Mutating a minibinder against a LytTR family regulator

The starting design is an 83-residue, three-helix minibinder that lays its first and third helices against a LytTR family transcriptional regulator from Holdemania massiliensis, or possibly one domain of that protein. All structures and binding outcomes here are computed, and none has been measured.

Target sequence: MNMKVEIQIDETCTECKIILVARQLTDEIQMLIQSLSEGPAVYLPGFQNEELILLHPRDILRIYAEEKKTIAETEKGRCIIRLTLQEVQTRLISGSFVRISHSEMINLDKVKHFDLSYSGTIGVTMVNGERTFISRRYVSKIKQTCGI

Starting binder sequence: GREAREELLEAFDDEIDEFWDVYDNSDDGDLALLRDILDRRRRIARELARAYAGLPREERADYSLLEEMFNHFFDHARRNLAQ

Folding the sequences together gives this model.
Amino acid sequence: MNMKVEIQIDETCTECKIILVARQLTDEIQMLIQSLSEGPAVYLPGFQNEELILLHPRDILRIYAEEKKTIAETEKGRCIIRLTLQEVQTRLISGSFVRISHSEMINLDKVKHFDLSYSGTIGVTMVNGERTFISRRYVSKIKQTCGI
Amino acid sequence: GREAREELLEAFDDEIDEFWDVYDNSDDGDLALLRDILDRRRRIARELARAYAGLPREERADYSLLEEMFNHFFDHARRNLAQ
């Protein structure tokens, strides 16, 4: 596939964007989009046993507030993030994380399944078996994001 | 019945929002208020259990999920007061 690259510099630009112009959405274009979406990763500084670890969002299952701290649950254990939950949400706005309550975000890529109740309660089971719940105030955003 | 259940679920959601509003906007002097909010939440959970016991069997199918949800949010809030 021949691909022409054009660069436009605009001093008023507040966000960098990439525009793909193609006749149709091929598998090759889909793989390129996935690579660009994972491009410059937004790493989070995590602290574990007083050591700094740079956390890639794809390795994080849940991020939640506990005891005035922000906790990231990863496949390799829990880390303290020295940012508020709101600050973390801002850094992860374009990723697979979604706010499910005042105190918690989950990585949609790490959800095993959702449990829907007759009353509209939504339980979430993460791939590591941990369970959490979507606050009812957040349900409409989750349904829209998940296409349900 | 069904209306009582929905009113209790709305009250539970309001208690969650109230807890975090107080928690976010308070200093250490508001612990008694936060504990009172959790006590009301516990009472809402008991009233909801009674409302479910009076419902037809098919309408009680999701109670275990609701109970798990109540315990989840209660335990999380309590852990945030453990300072």

Helix 1 of the binder presents acidic side chains to target Arg136 and Arg137, and rests its Trp20 on target His102 and Ser103. Helix 3 crosses the strands carrying target Thr121, Arg131 and Phe133, ending near target Glu66 and Glu67. Each trial mutates the binder and compares the result with the current lead, initially this starting design.

Trial 1. Asp13 and Asp17, in helix 1, pack against and form salt bridges with target Arg136 and Arg137, respectively. Does Asp13→Asn/Asp17→Ala weaken the interaction?

Prediction: Yes, greatly, and the variant has no reliable docked position. Both mutations remove negative charge facing the arginines, a likely cause, though their separate effects are unknown.

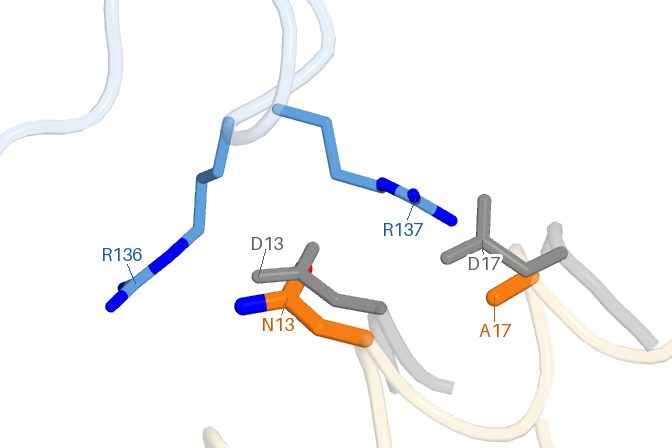
Asp13→Asn/Asp17→Ala beside target Arg136 and Arg137, with old side chains in gray, new ones in orange and target residues in blue. Each close-up shows one of several predicted models, with close polar atoms joined by dashes; the description keeps to bonds found in a majority of the models.

Trial 2. Arg5, early in helix 1, lies against target Tyr118. Is this binder improved by Arg5→Val?

Prediction: It appears not; little changes, and the lead stays. Valine makes no lasting contact, and binder Asp62 loses its packing on target Ser117 and its hydrogen bonds to the Tyr118 and Ser119 backbone. Meanwhile, binder Tyr63 meets target Ser119, and binder Asn80 bonds to the backbone of target Ala65. Arg5 seems dispensable, perhaps because these shifts compensate.

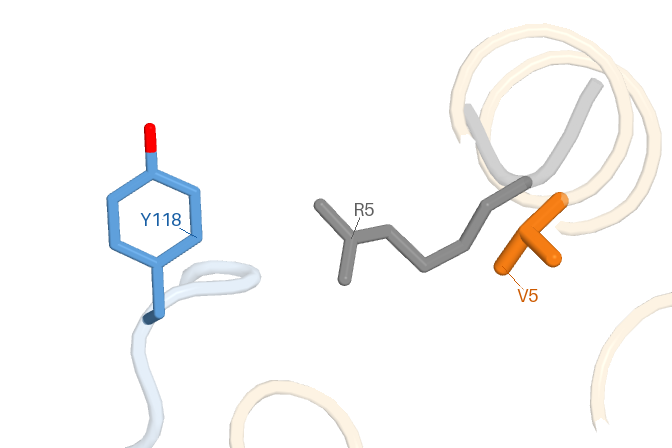
Arg5→Val near target Tyr118.

Trial 3. Tyr23 in helix 1 rests on target Lys68. Binder Glu68 in helix 3 packs against target Arg131 and Phe133, pairing with the arginine's charge. In the tail, Ala82 grazes target Glu67 and Gln83 leans on it. Briefly, what does Tyr23→Trp/Glu68→Asn/Ala82→Leu/Gln83→Ser do to binding?

Prediction: It impairs it severely, leaving no dependable binding mode. Losing the Glu68 salt bridge is one plausible cause, but the other mutations could contribute.

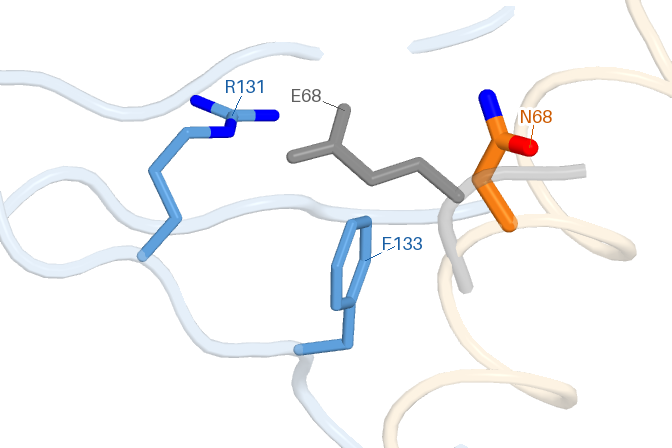
Glu68→Asn beside target Arg131 and Phe133.

Trial 4. Ile16 in helix 1 and Leu33 in helix 2 have no persistent target contacts. In helix 3, Met69 lies on target Thr121 and Phe133, while Asn80 packs against target Glu66 and hydrogen-bonds to the Glu67 backbone. What follows for target engagement from Ile16→Thr/Leu33→Glu/Met69→Glu/Asn80→Gln?

Prediction: Probably stronger engagement, and this becomes the current lead. Glu69 keeps methionine's packing while adding a hydrogen bond to target Thr121 and a salt bridge to target Arg136. The longer Gln80 retains the old contacts and also bonds to the backbone of target Ala65. Thr16 and Glu33 stay off the interface.

Elsewhere, binder Glu10 pairs with target Arg137, while binder Glu6 loses target Arg136, His72 its hydrogen bond to target Thr132, and Phe73 its packing on target Phe133. Glutamate seems well suited to position 69, offering a carbon stem for packing and a charged tip, but no single mutation can be credited.

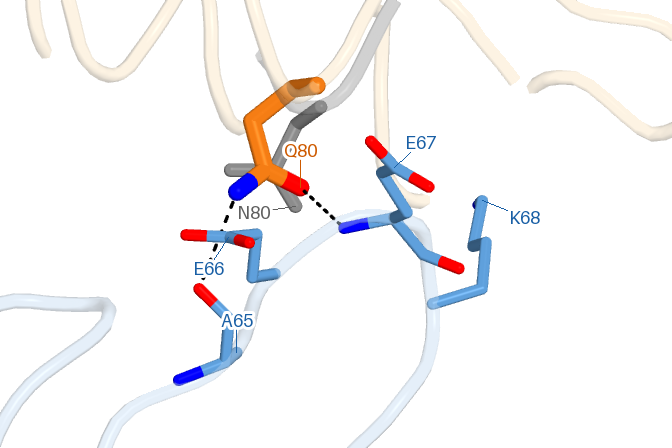
Asn80→Gln beside target Ala65, Glu66, Glu67 and Lys68.

Trial 5. In the new lead, Asp13 and Asp17 still pair with target Arg136 and Arg137. Is Asp13→Glu/Asp17→Gly a gain, a loss or neutral for binding?

Prediction: A large loss, with the binder's placement uncertain. Glutamate preserves charge but may reach too far, while glycine removes a charge and tends to destabilize helices. Either could be responsible.

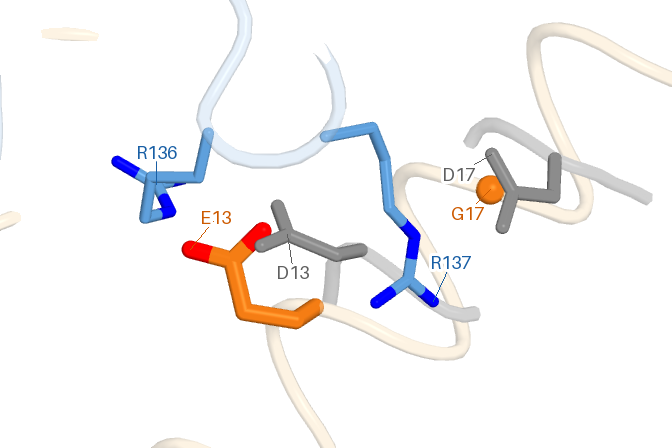
Asp13→Glu/Asp17→Gly facing target Arg136 and Arg137.

Trial 6. Asp13 forms a salt bridge with target Arg136, and binder Glu68 forms one with target Arg131 while touching Phe133. Does Asp13→Tyr/Glu68→Val weaken the interaction?

Prediction: Yes, sharply, and no convincing complex emerges. Neutral side chains replace acids on both contacting helices, probably depriving the arginines of their partners.

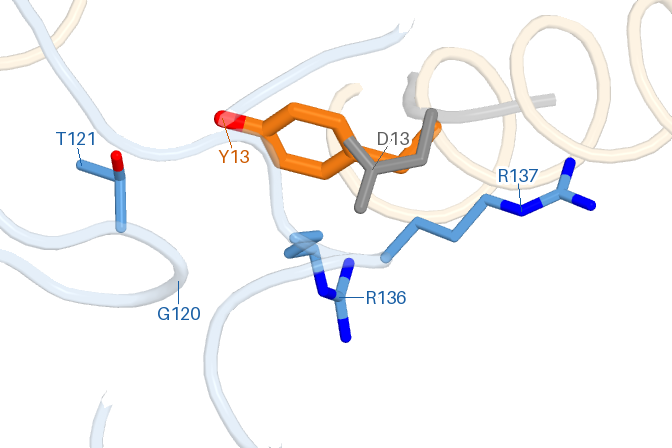
Asp13→Tyr among target Gly120, Thr121, Arg136 and Arg137.

Trial 7. Ala51 in helix 2 makes no steady contact. In helix 3, Asp62 packs on target Ser117 and Tyr118 and bonds to the Tyr118 and Ser119 backbone. Leu65 covers target Asp115, Thr121 and Phe133, and Gln80 touches target Glu66 and bonds to the neighbouring backbone. Is this binder improved by Ala51→Leu/Asp62→Ser/Leu65→Ile/Gln80→Asn?

Prediction: It appears not; binding worsens greatly and the docking becomes unreliable. Serine may be too short, or isoleucine's branching may fit the strands poorly. The cause is unresolved, although the starting design accommodates Asn80.

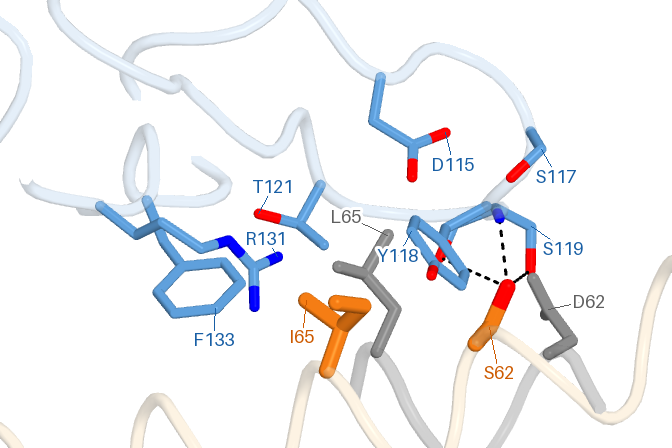
Leu65→Ile and Asp62→Ser near target Asp115, Ser117, Tyr118, Ser119, Thr121 and Phe133.

Trial 8. Trp20 in helix 1 lies on target His102 and Ser103, and His76 in helix 3 hydrogen-bonds to the same serine. In brief, how does Trp20→Ser/His76→Ile affect binding?

Prediction: It impairs it heavily, with no settled orientation. Serine lacks tryptophan's broad surface and isoleucine's side chain cannot hydrogen-bond, so this target loop probably loses support from both helices.

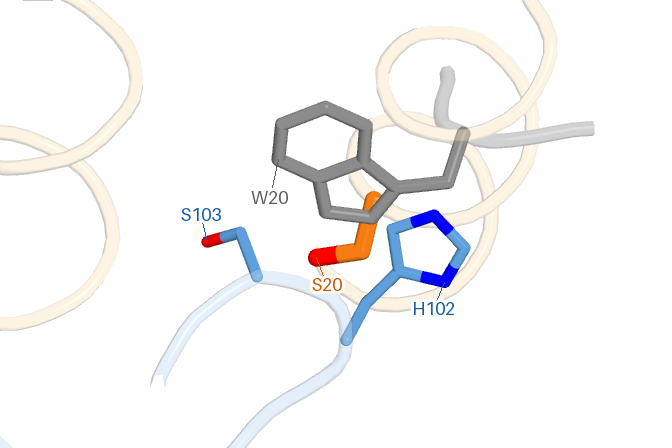
Trp20→Ser beside target His102 and Ser103.

Trial 9. Binder Glu68 lies against target Phe133 and pairs with target Arg131. What is the consequence of Glu68→Trp for target engagement?

Prediction: Probably much weaker engagement, without a credible docked structure. Tryptophan can in principle stack on arginine or phenylalanine, but here that apparently cannot replace a slim, negatively charged side chain.

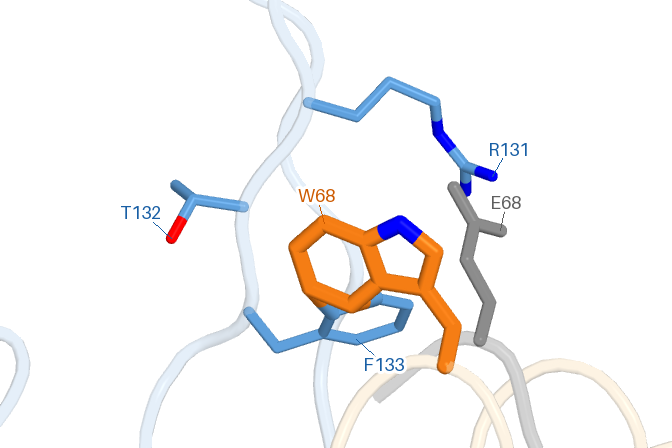
Glu68→Trp beside target Arg131, Thr132 and Phe133.

Trial 10. His72, in helix 3, packs against target Thr132 and Phe133. Should His72→Asn be labelled gain, loss or neutral?

Prediction: Loss, and a large one, with no trustworthy fit to the target. Asparagine can mimic some of histidine's hydrogen bonding, so the result suggests that the ring's size and flat packing surface matter.

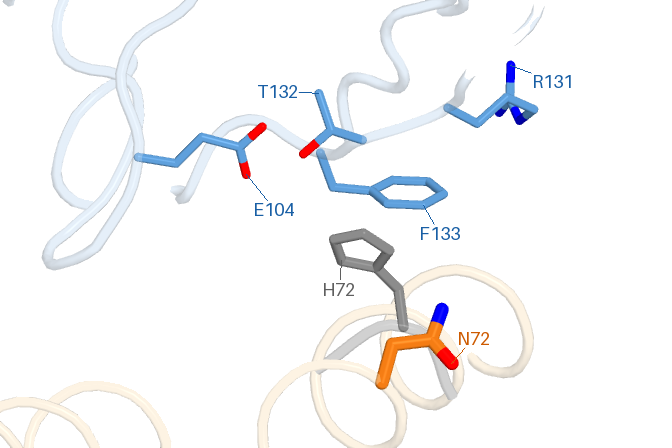
His72→Asn near target Glu104, Arg131, Thr132 and Phe133.

Trial 11. Leu81 ends helix 3 without a regular target contact, and Ala82 only brushes target Glu67. Does Leu81→Met/Ala82→Gly weaken the interaction?

Prediction: No, the interaction tightens, and this variant becomes the current lead. Neither new residue touches the target consistently, so the contacts do not explain the gain.

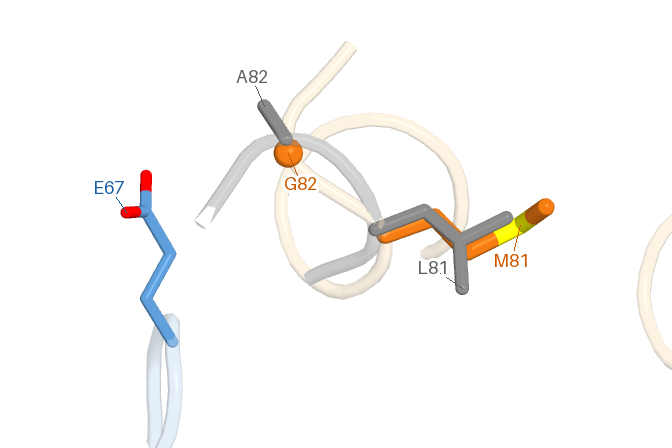
Leu81→Met/Ala82→Gly near target Glu67.

Trial 12. Asp13 still packs against target Arg136 and forms a salt bridge with it. Is this binder improved by Asp13→Tyr alone?

Prediction: It appears not; binding is far worse and no clear pose remains. This mutation from trial 6 is thus damaging by itself. Together with trials 1 and 5, it suggests that a short acid suits this position, whether through charge, size or both.

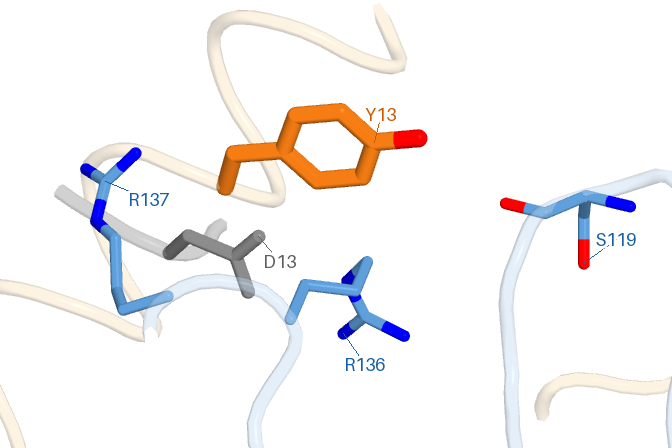
Asp13→Tyr near target Ser119, Arg136 and Arg137.

Trial 13. Leu66 in helix 3 makes glancing contact with target Thr121 and Arg136, while binder Glu68 engages target Arg131 and Phe133. Briefly, what does Leu66→Phe/Glu68→Leu do to binding?

Prediction: It impairs it greatly, and the binder cannot be placed reliably. Leucine cannot form the salt bridge, consistent with the earlier replacements of Glu68, but this pair cannot reveal the effect of Phe66.

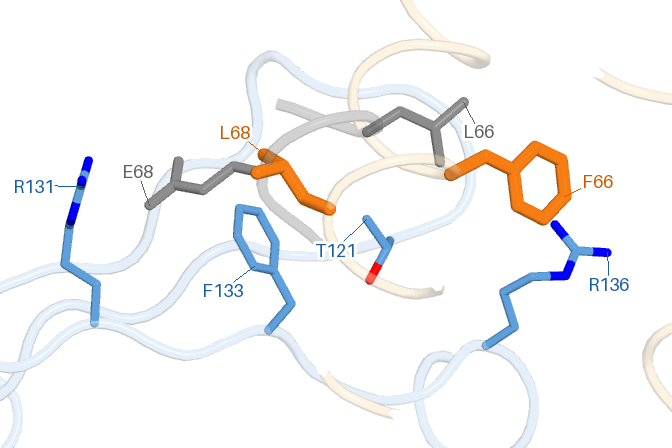
Leu66→Phe/Glu68→Leu beside target Thr121, Arg131, Phe133 and Arg136.

Trial 14. In helix 1, Glu10 pairs with target Arg137, and Tyr23 packs against target Lys68 with a backbone hydrogen bond between them. How does Glu10→Phe/Tyr23→Phe change target engagement?

Prediction: Engagement is probably much weaker, with no well-defined complex. Exchanging an acid for a hydrophobic ring beside the arginine is the larger chemical change, but the missing tyrosine hydroxyl could also matter.

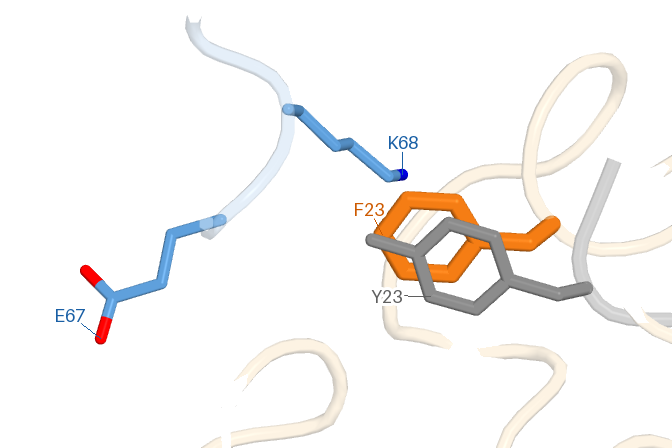
Tyr23→Phe beside target Glu67 and Lys68.

Trial 15. Binder Leu66 skims target Thr121 and Arg136, and binder Glu68 touches target Phe133 while pairing with Arg131. Is Leu66→His/Glu68→Lys a gain, a loss or neutral?

Prediction: A large loss, leaving the binding mode undetermined. Lysine would put positive charge beside target Arg131, likely turning attraction into repulsion. The share due to His66 is unknown.

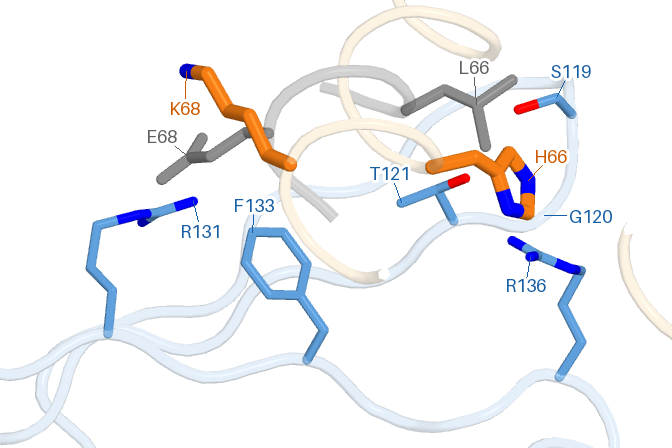
Leu66→His/Glu68→Lys near target Thr121, Arg131, Phe133 and Arg136.

Trial 16. Binder Leu66 has only light contact with target Thr121 and Arg136. Does Leu66→Phe alone weaken the interaction?

Prediction: No, the interaction tightens, making this the current lead. Phenylalanine touches those residues just as lightly, but Tyr52 in binder helix 2 gains a hydrogen bond to target Ser119. The larger ring may help indirectly by adjusting how the helices pack. The result also points to Glu68→Leu as the damaging mutation in trial 13.

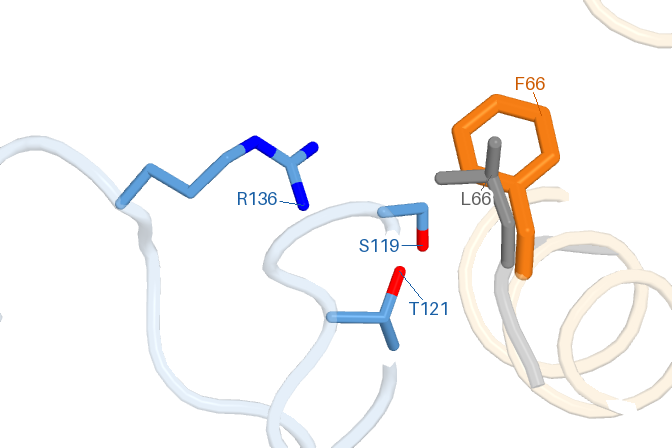
Leu66→Phe near target Ser119, Thr121 and Arg136.

Trial 17. Leu9 in helix 1 rests on target Ser119. Glu69 in helix 3 packs against target Thr121 and Phe133, hydrogen-bonds to the threonine and pairs with target Arg136. Is this binder improved by Leu9→Val/Glu69→Arg?

Prediction: It appears not; binding worsens sharply, with no dependable docking. Position 69 accommodates neutral methionine as well as glutamate, so repulsion from target Arg136 or crowding is a plausible cause. The shorter Val9 may also lose its packing.

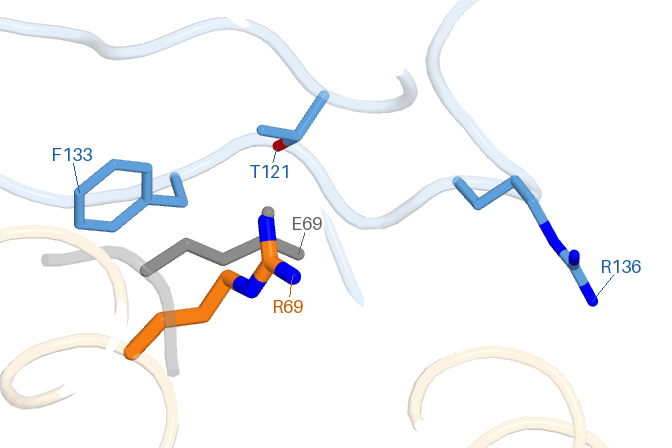
Glu69→Arg beside target Thr121, Phe133 and Arg136.

The best design overall comes from trial 16 and carries Ile16→Thr/Leu33→Glu/Leu66→Phe/Met69→Glu/Asn80→Gln/Leu81→Met/Ala82→Gly. It is predicted to bind far better than the starting design, and its interface is modelled with confidence.

Final binder sequence: GREAREELLEAFDDETDEFWDVYDNSDDGDLAELRDILDRRRRIARELARAYAGLPREERADYSLFEEEFNHFFDHARRQMGQ

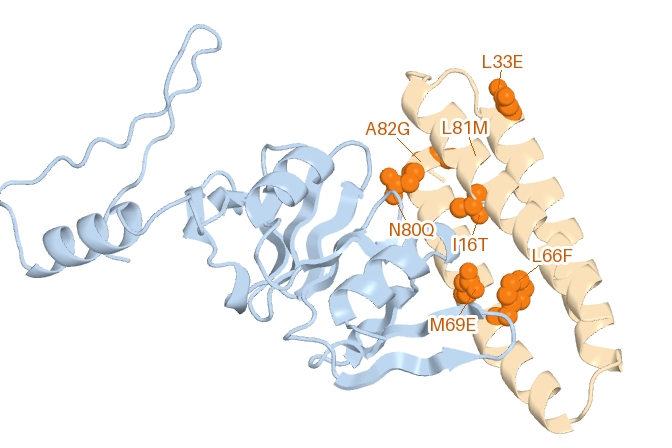
The final complex, with the target in pale blue, the binder in pale orange and side chains that differ from the start as orange spheres.

The predictions favor a binder that meets this target's arginines with acids: Asp13 and Glu69 for target Arg136, Glu10, Asp14 and Asp17 for target Arg137, and Glu68 for target Arg131. They also favor close packing around target Phe133 from binder Leu65 and the ring of His72. Asp13, Glu68 and His72 have the clearest support, since a single mutation at each causes a large predicted loss.

Around this centre, the favored design puts a broad aromatic, Trp20, and hydrogen-bonding partners, Asp24 and His76, against target His102 and Ser103. Binder Leu9, Tyr52 and Asp62 hold the target's Ser117 to Ser119 stretch, while Tyr23, Arg79 and Gln80 meet its Glu66 to Lys68 stretch. These roles rest on modelled contacts and, for some, combined mutations. Phenylalanine is favored over leucine at binder position 66 despite little direct contact.

The predictions argue against replacing the acids that face the target's arginines with bulky, hydrophobic or positive side chains, and against shrinking the rings that lie on the target.